Researcher: A phenylalanine on one of the target's helices sits at the heart of this site. The target is the type 4 fimbrial biogenesis protein PilX N-terminal domain-containing protein from a Deltaproteobacteria bacterium, and the binder is a 92-residue minibinder.

Target: MTAIGLLSIVLLGTAVGADRATRFTEYSKTAATALTLVQDESEQLMAAAAGSAALAAGAHGDASNPITSTGAAGGTYTRTWTVTSNSPTAGLLSINVQVAWNLYGSDYNVNQVVIRCTSAC

Starting binder: LNHILIETIKEIKELRGKSPKEIRITLKKIKATIKKNAGEPADKGIINEVMQELVKLYLIIEERKREGKEDPEELEEVLRLIKEIGDILMDL

The predicted pose of the binder on its target:
Amino acid sequence: MTAIGLLSIVLLGTAVGADRATRFTEYSKTAATALTLVQDESEQLMAAAAGSAALAAGAHGDASNPITSTGAAGGTYTRTWTVTSNSPTAGLLSINVQVAWNLYGSDYNVNQVVIRCTSAC
Amino acid sequence: LNHILIETIKEIKELRGKSPKEIRITLKKIKATIKKNAGEPADKGIINEVMQELVKLYLIIEERKREGKEDPEELEEVLRLIKEIGDILMDL
């Protein structure tokens, strides 16, 4: 279910002209985008075939970083993930997906940890 | 302040399924507590975690508003409180 991701895209499109602008409103737009990007990568990694290069232990990142809100090159978000094998226990992968961005001179990030079987459960 | 913010993270997570009245009451309490203690130092990582949980709640409340099953004015007041708390956090 990706309702949070779809909701974030719709929210960004509808909120821009209607709300009184605040610093938190701008943070919310960028954080919602970042959460969508995190969720998109998490879903791809959960669905990836066992043995895929993206699931190898260690650090990974989008080839096109920095990416746009849709994952294309030329944006402002940096998406990375770290795969830890045999975590939390043997036979599992622990994957921490992060998206980082800069807003008003400050660095922000969101993270999501997902756990899947290394192969078939 | 950090202790208060850590507890706030837990409280916000628990609000996701509650009625607009319950959410509003809790958010008013959270707002008042954070304002009262705003002069104390706070860890930026914890502040950011609270802000992230507020964004998640905001998105859930916006979806509830689109579903049309609840009073839209009550949900709008919840959204306003979320934004007010967020602005306070941005200034910490």

How do they meet?

Modeller: All structures and effects on binding here come from computation, not experiment. That phenylalanine is the target's F24. From the binder's third helix, M51, L54 and V55 pack against it, while N48 and Q52 reach a target strand at Y108 to V110. From the fourth, M90 lies against the target's R23, F24 and Y27, and D91 forms a salt bridge with R23. Each mutant is compared with the template, the best design so far.

Researcher: The binder's Y58 rests on the target's L11. Y to K at position 58: keep or toss?

Modeller: Keep; predicted binding improves, so this becomes the template. K58 packs against the target's S28, and the binder's V55 and L59 gain A32. A flexible chain may let the helices settle together better than the ring does.

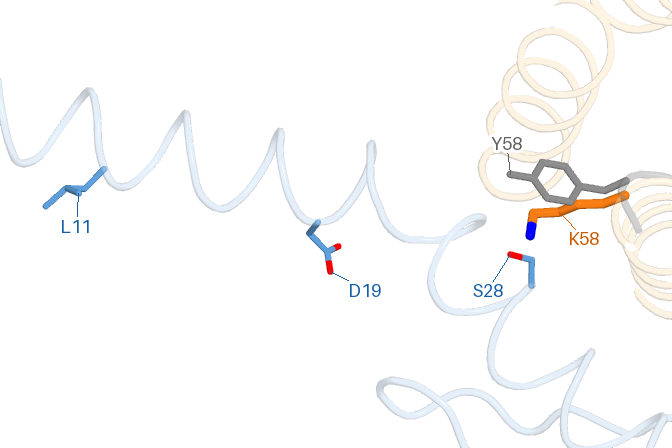
Y to K at position 58 near the target's L11, D19 and S28, with the old side chain gray, the new one orange and target residues blue. These views use one predicted model apiece and draw its polar contacts as dashes; the discussion ignores those that don't recur across predictions.

Researcher: The binder's I82 packs against F24. Explain what I to F at position 82 does.

Modeller: It impairs predicted binding. F82 only grazes F24, so a rigid ring probably fits this spot less well than a branched aliphatic chain.

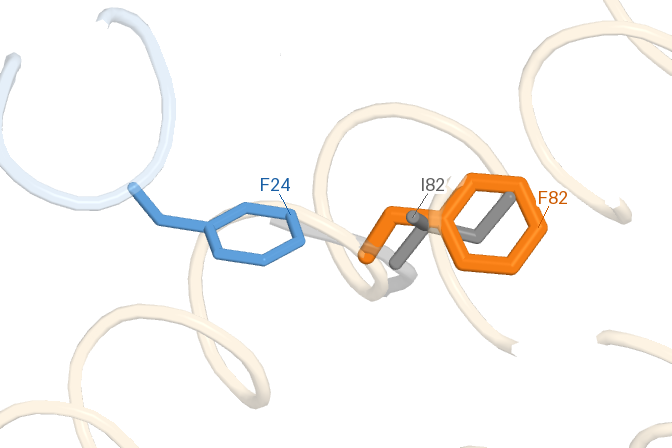
I to F at position 82, beside the target's F24.

Researcher: L59 lies against the target's A32. True or false: with L to N at position 59, the binder no longer binds as well as the template.

Modeller: True, it is predicted to bind less well. N59 hardly reaches A32, and a short polar amide is probably a poor partner for a methyl group.

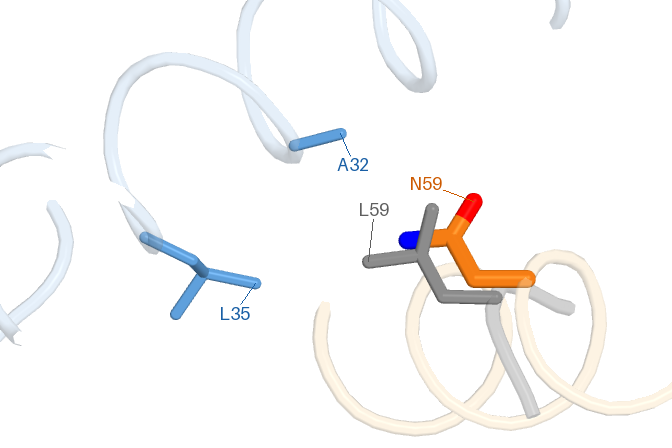
L to N at position 59, with the target's A32 and L35.

Researcher: K83 hydrogen-bonds to the backbone of the target's A21, and D87 now just brushes A21 and F24. Would K to R at position 83 with D to K at position 87 mature affinity?

Modeller: No, the pair erodes predicted affinity. The A21 bond goes, both new residues make only glancing contact, and V55 loses A32, though Q52's backbone gains a bond to Y27. Added positive charge near the target's R20 may be unwelcome.

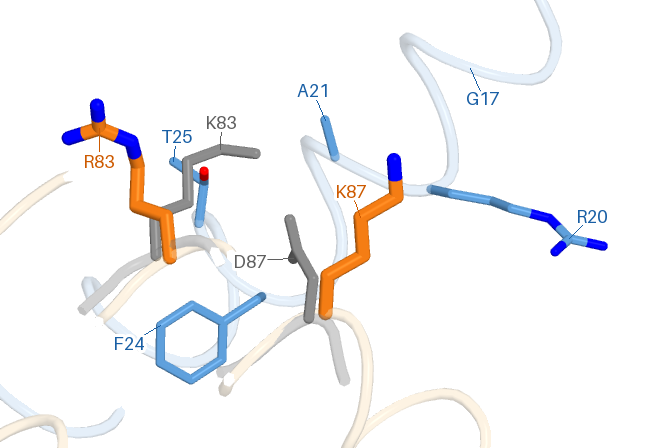
K to R at position 83 and D to K at position 87, near the target's R20, A21 and F24.

Researcher: M51 packs against the target's F24 and Y27, and L59 against A32. With M to F at position 51 and L to F at position 59, is binding tighter or looser?

Modeller: Far looser in the prediction. The mutant has no reliable binding pose, so its contacts can't explain why. Crowding by either ring is possible.

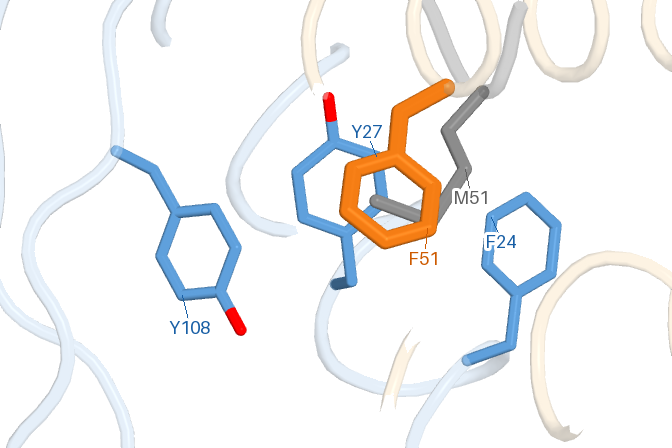
M to F at position 51, with the target's F24, Y27 and Y108.

Researcher: Back to K83 and its bond to the target's A21. Does L to replace it, K to L at position 83, weaken or strengthen binding?

Modeller: Neither; predicted binding is about steady, and the template stays. L83 packs against F24, which may compensate for the lost hydrogen bond.

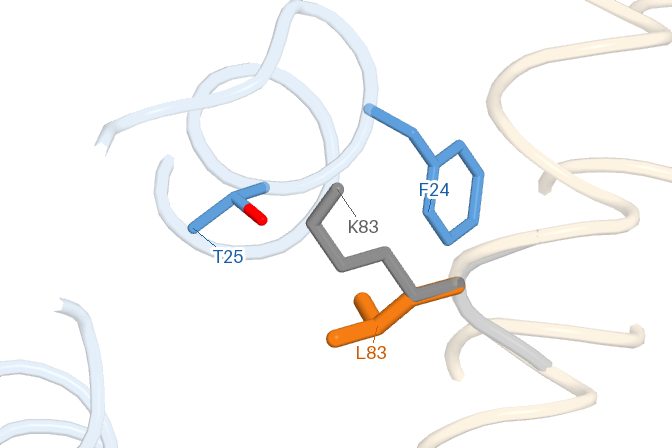
K to L at position 83 near the target's F24 and T25, with the old binder laid onto the new pose.

Researcher: L59 contacts the target's A32, and D87 skims A21 and F24. L to Y at position 59 with D to W at position 87: keep or toss?

Modeller: Toss; predicted binding worsens greatly. W87 rests on A21, but Y59 finds no lasting contact, and the binder's M51, L54 and V55 all lose F24. The added bulk seems to displace the third helix.

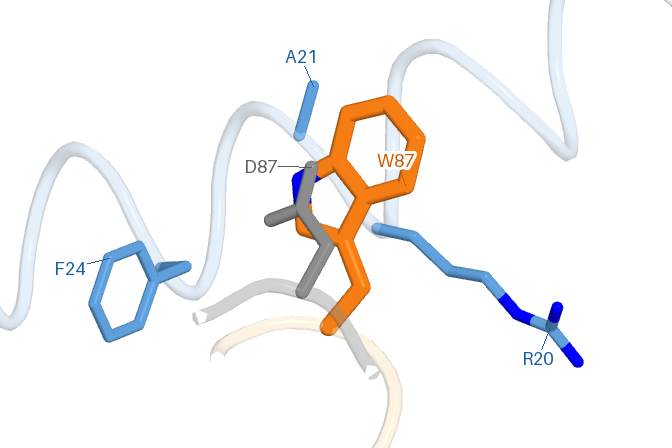
D to W at position 87, with the target's R20, A21 and F24.

Researcher: Q52 leans on the target's V110, and L59 on A32. What do Q to Y at position 52 and L to I at position 59 do?

Modeller: They impair predicted binding. Y52 keeps V110, but I59 only skims A32 and L35, while the binder's V55 loses A32 and its K56 loses L35. Either substitution could be loosening that end of the interface.

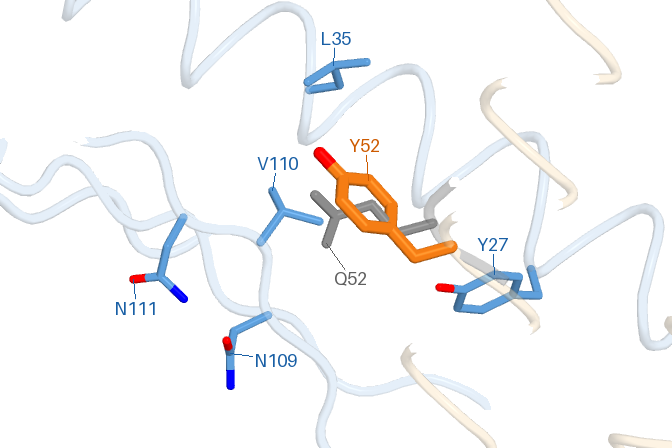
Q to Y at position 52, near the target's Y27, L35 and N109 to N111.

Researcher: N48 lightly touches the target's Y27 and Y108, and M51 packs against F24 and Y27. True or false: N to M at position 48 with M to W at position 51 binds less well than the template.

Modeller: True, far less well by prediction. Yet both new residues pack against Y108, and W51 retains F24 and Y27. The contacts don't explain the loss.

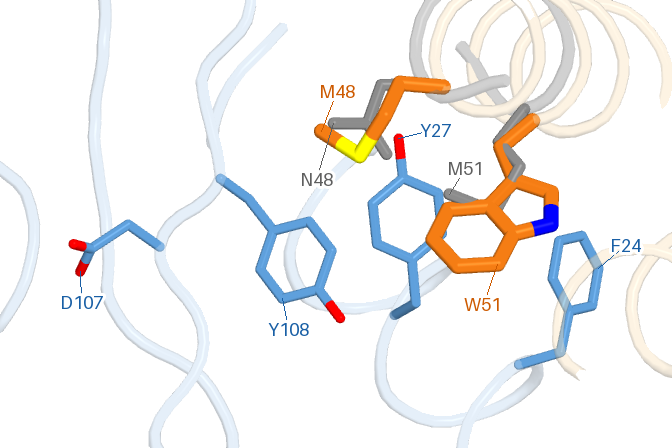
N to M at position 48 and M to W at position 51, with the target's F24, Y27 and Y108.

Researcher: L54 sits against the target's F24, and L59 against A32. Is L to E at position 54 with L to Q at position 59 affinity-maturing?

Modeller: No, predicted affinity falls. E54 still lies against F24, while Q59 merely brushes A32 and L35. Polar groups on these nonpolar surfaces probably give up water for little return.

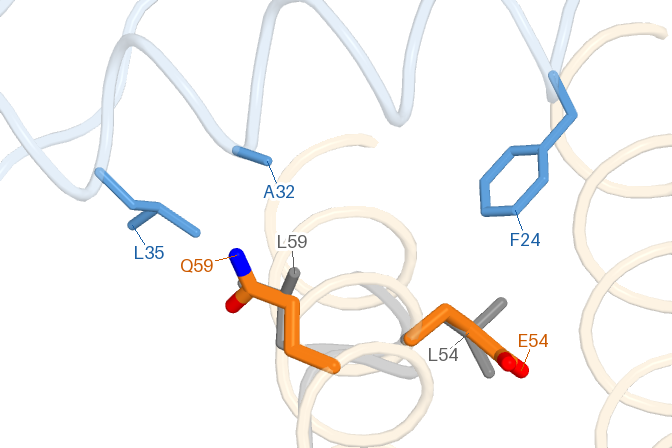
L to E at position 54 and L to Q at position 59, with the target's F24, A32 and L35.

Researcher: G86 grazes the target's F24, and D91 has no stable contact in this template. With G to D at position 86 and D to R at position 91, does it bind more tightly or more loosely?

Modeller: Much more loosely, as modelled, with no trustworthy pose. D86 may crowd F24, or R91 may repel the target's R23, but both are guesses.

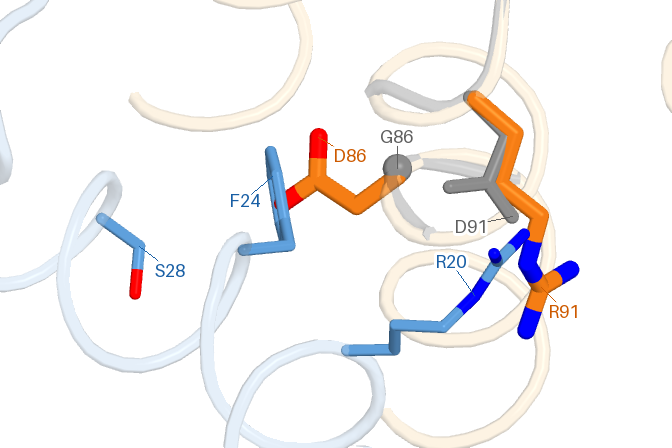
G to D at position 86 and D to R at position 91 near the target's R20, F24 and S28, with the mutant laid onto the earlier pose.

Researcher: L1, in a loop, makes no lasting contact, while V55 packs against the target's F24, Y27, S28, A31 and A32. Do L to P at position 1 and V to F at position 55 weaken or strengthen binding?

Modeller: They strengthen predicted binding, and both enter the template. P1 stays off the target, and F55 keeps those partners except F24. The binder's N48 gains a bond to the N109 backbone, M51 gains Y108 and K83 gains F24, while K56 loses L35 and L59 loses A32. The target's small serine and alanines plausibly leave room for a ring, though F55's effect isn't isolated.

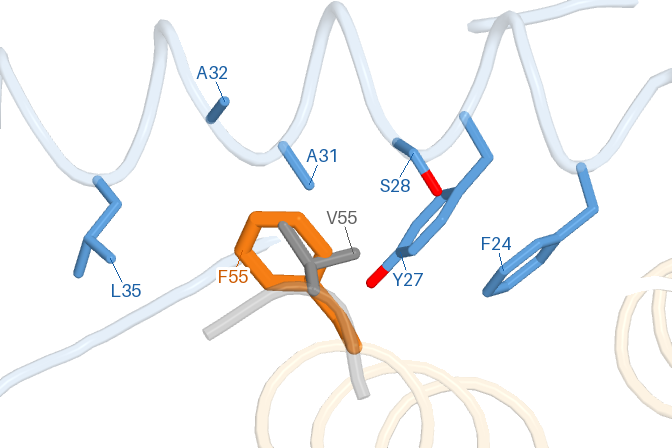
V to F at position 55, with the target's Y27, S28, A31 and A32.

Researcher: I82 and K83 both pack against the target's F24. I to D at position 82 with K to A at position 83: keep or toss?

Modeller: Toss; predicted binding worsens. Both now barely reach F24. A short, charged aspartate is probably poor cover for that ring, but either substitution could contribute.

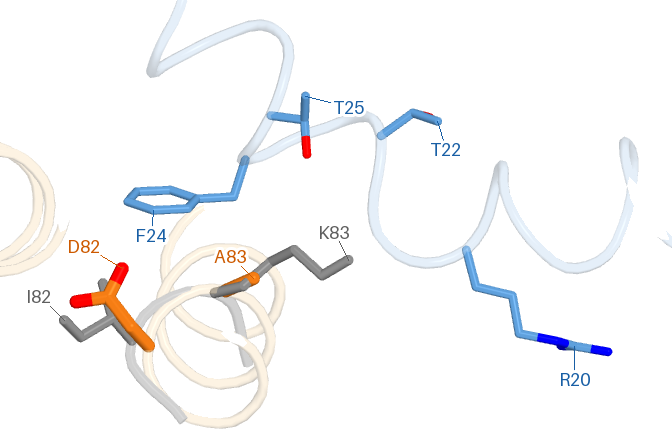
I to D at position 82 and K to A at position 83, near the target's T22, F24 and T25.

Researcher: K83 lies against F24, and L89 has no steady target contact. Explain the effect of K to A at position 83 with L to V at position 89.

Modeller: They enhance predicted binding, and both join the template. A83 packs against F24 and V89 stays off the target; the binder's K58 gains F24 as M90 loses it. Smaller side chains may let the helices reseat, though neither earns the credit alone. This also casts suspicion on D82 in the previous mutant.

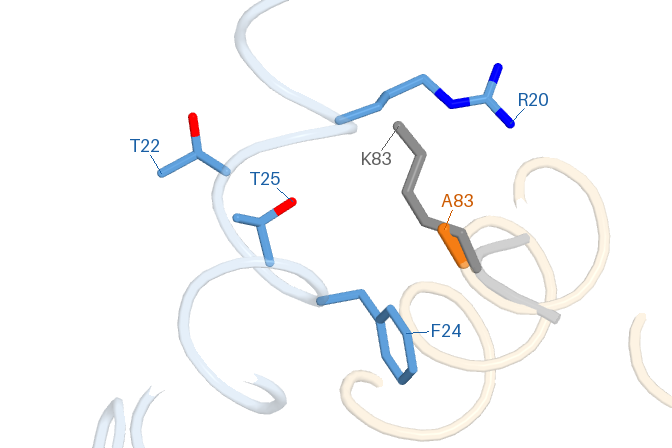
K to A at position 83, near the target's R20, F24 and T25.

Researcher: D87 now hydrogen-bonds to the target's F24 backbone. True or false: D to H at position 87 binds less well than the template.

Modeller: True, according to the prediction. H87 packs against R20 and R23 but loses the bond. A small carboxylate probably suits a backbone amide flanked by arginines better.

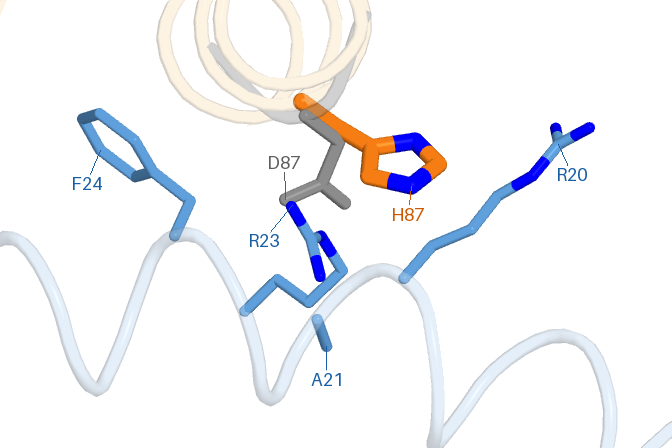
D to H at position 87, with the target's R20, R23 and F24.

Researcher: F55 covers the target's S28, A31 and A32, and K58 lies against F24 and S28. Would F to A at position 55 with K to Y at position 58 mature affinity?

Modeller: No, predicted affinity erodes sharply. A55 touches Y27 and S28 but leaves the alanines, and Y58 keeps only F24, although M90 regains that ring. Losing bulk at 55 and undoing the earlier gain at 58 probably both hurt.

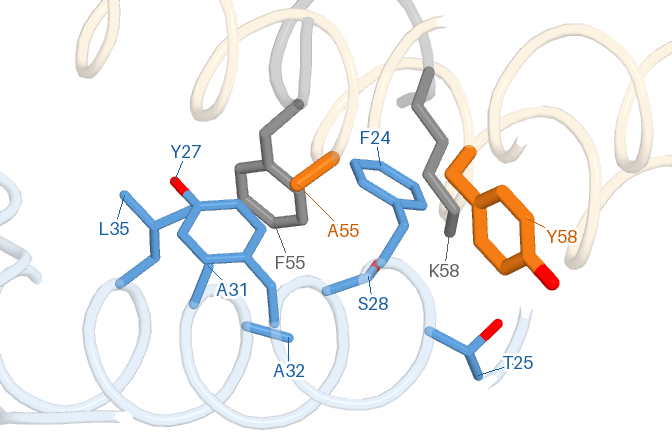
F to A at position 55 and K to Y at position 58, with the target's F24, S28, A31 and A32.

Researcher: M90 packs against the target's R23, Y27 and Y104. Is binding tighter or looser with M to Q at position 90?

Modeller: Looser, in the model. Q90 keeps R23 and bonds to the F24 backbone, but leaves both tyrosines, and the binder's N48 loses a bond to N109. Nonpolar packing seems worth more here than a new hydrogen bond.

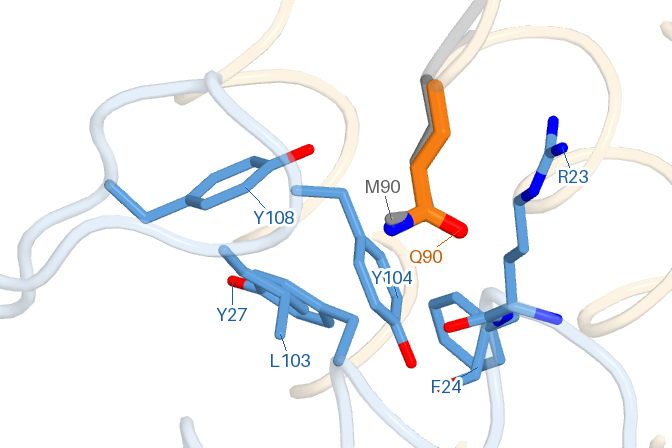
M to Q at position 90, with the target's R23, F24, Y27 and Y104.

Researcher: L59 now only brushes the target's L35, and I82 packs against F24. Do L to P at position 59 and I to K at position 82 weaken or strengthen binding?

Modeller: They weaken predicted binding. K82 still meets F24, but P59 has no lasting contact, and K58 loses F24 and S28. Proline may distort the third helix, and the charge at 82 may add to the cost.

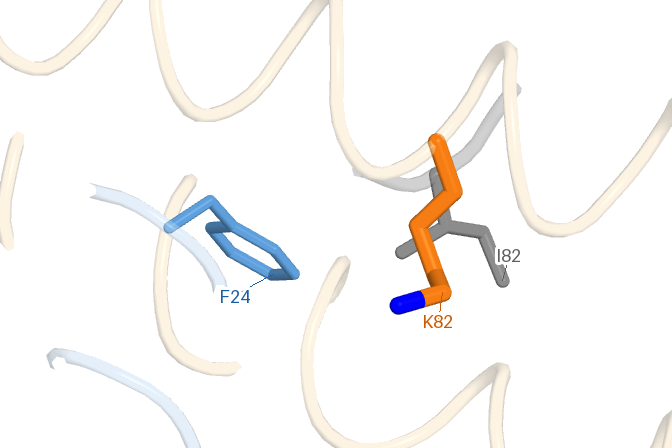
I to K at position 82, beside the target's F24.

Researcher: E84 grazes the target's R20, and D91 forms a salt bridge with R23. E to D at position 84 with D to P at position 91: keep or toss?

Modeller: Either; predicted binding is about the same, so the template stays. D84 gains a salt bridge with R20 while P91 loses R23, perhaps an even trade.

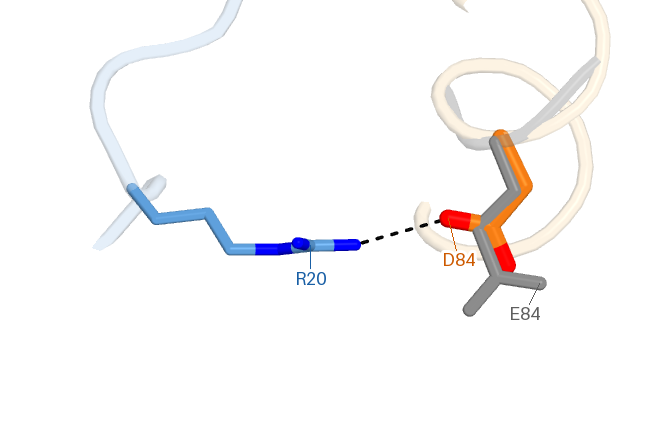
E to D at position 84 near the target's R20, with the old binder laid onto the new pose.

Researcher: Which design comes out best?

Modeller: The template carrying P1, F55, K58, A83 and V89. It is predicted to bind far better than the start, with a confidently modelled interface.

Final binder: PNHILIETIKEIKELRGKSPKEIRITLKKIKATIKKNAGEPADKGIINEVMQELFKLKLIIEERKREGKEDPEELEEVLRLIAEIGDIVMDL

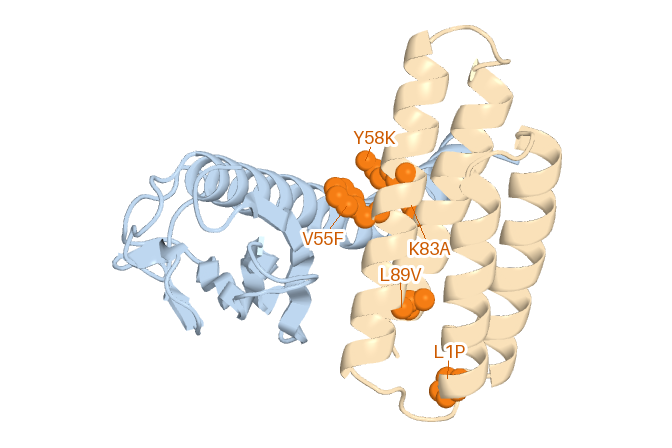
The final complex, with the target pale blue, the binder pale orange and side chains that differ from the start as orange spheres.

Researcher: What does this target want from a binder?

Modeller: The predictions favor surrounding the target's F24 with aliphatic side chains: the binder's M51, L54, I82 and A83, plus the stem of K58. They favor a ring at 55 over the target's S28, A31 and A32, and methionine at 90 against Y27 and Y104. Polar residues hold the edges, with N48 and Q52 bonding to the target's N109, D87 to the F24 backbone, and D91 pairing with R23, though that salt bridge looks exchangeable.

They disfavor a ring at 82, histidine at 87, glutamine at 90 and asparagine at 59, where leucine is best left alone. Rings at 51 or 59, charges at 54, 82 or 86, and lysine or tryptophan at 87 also look risky, though that evidence comes only from paired substitutions.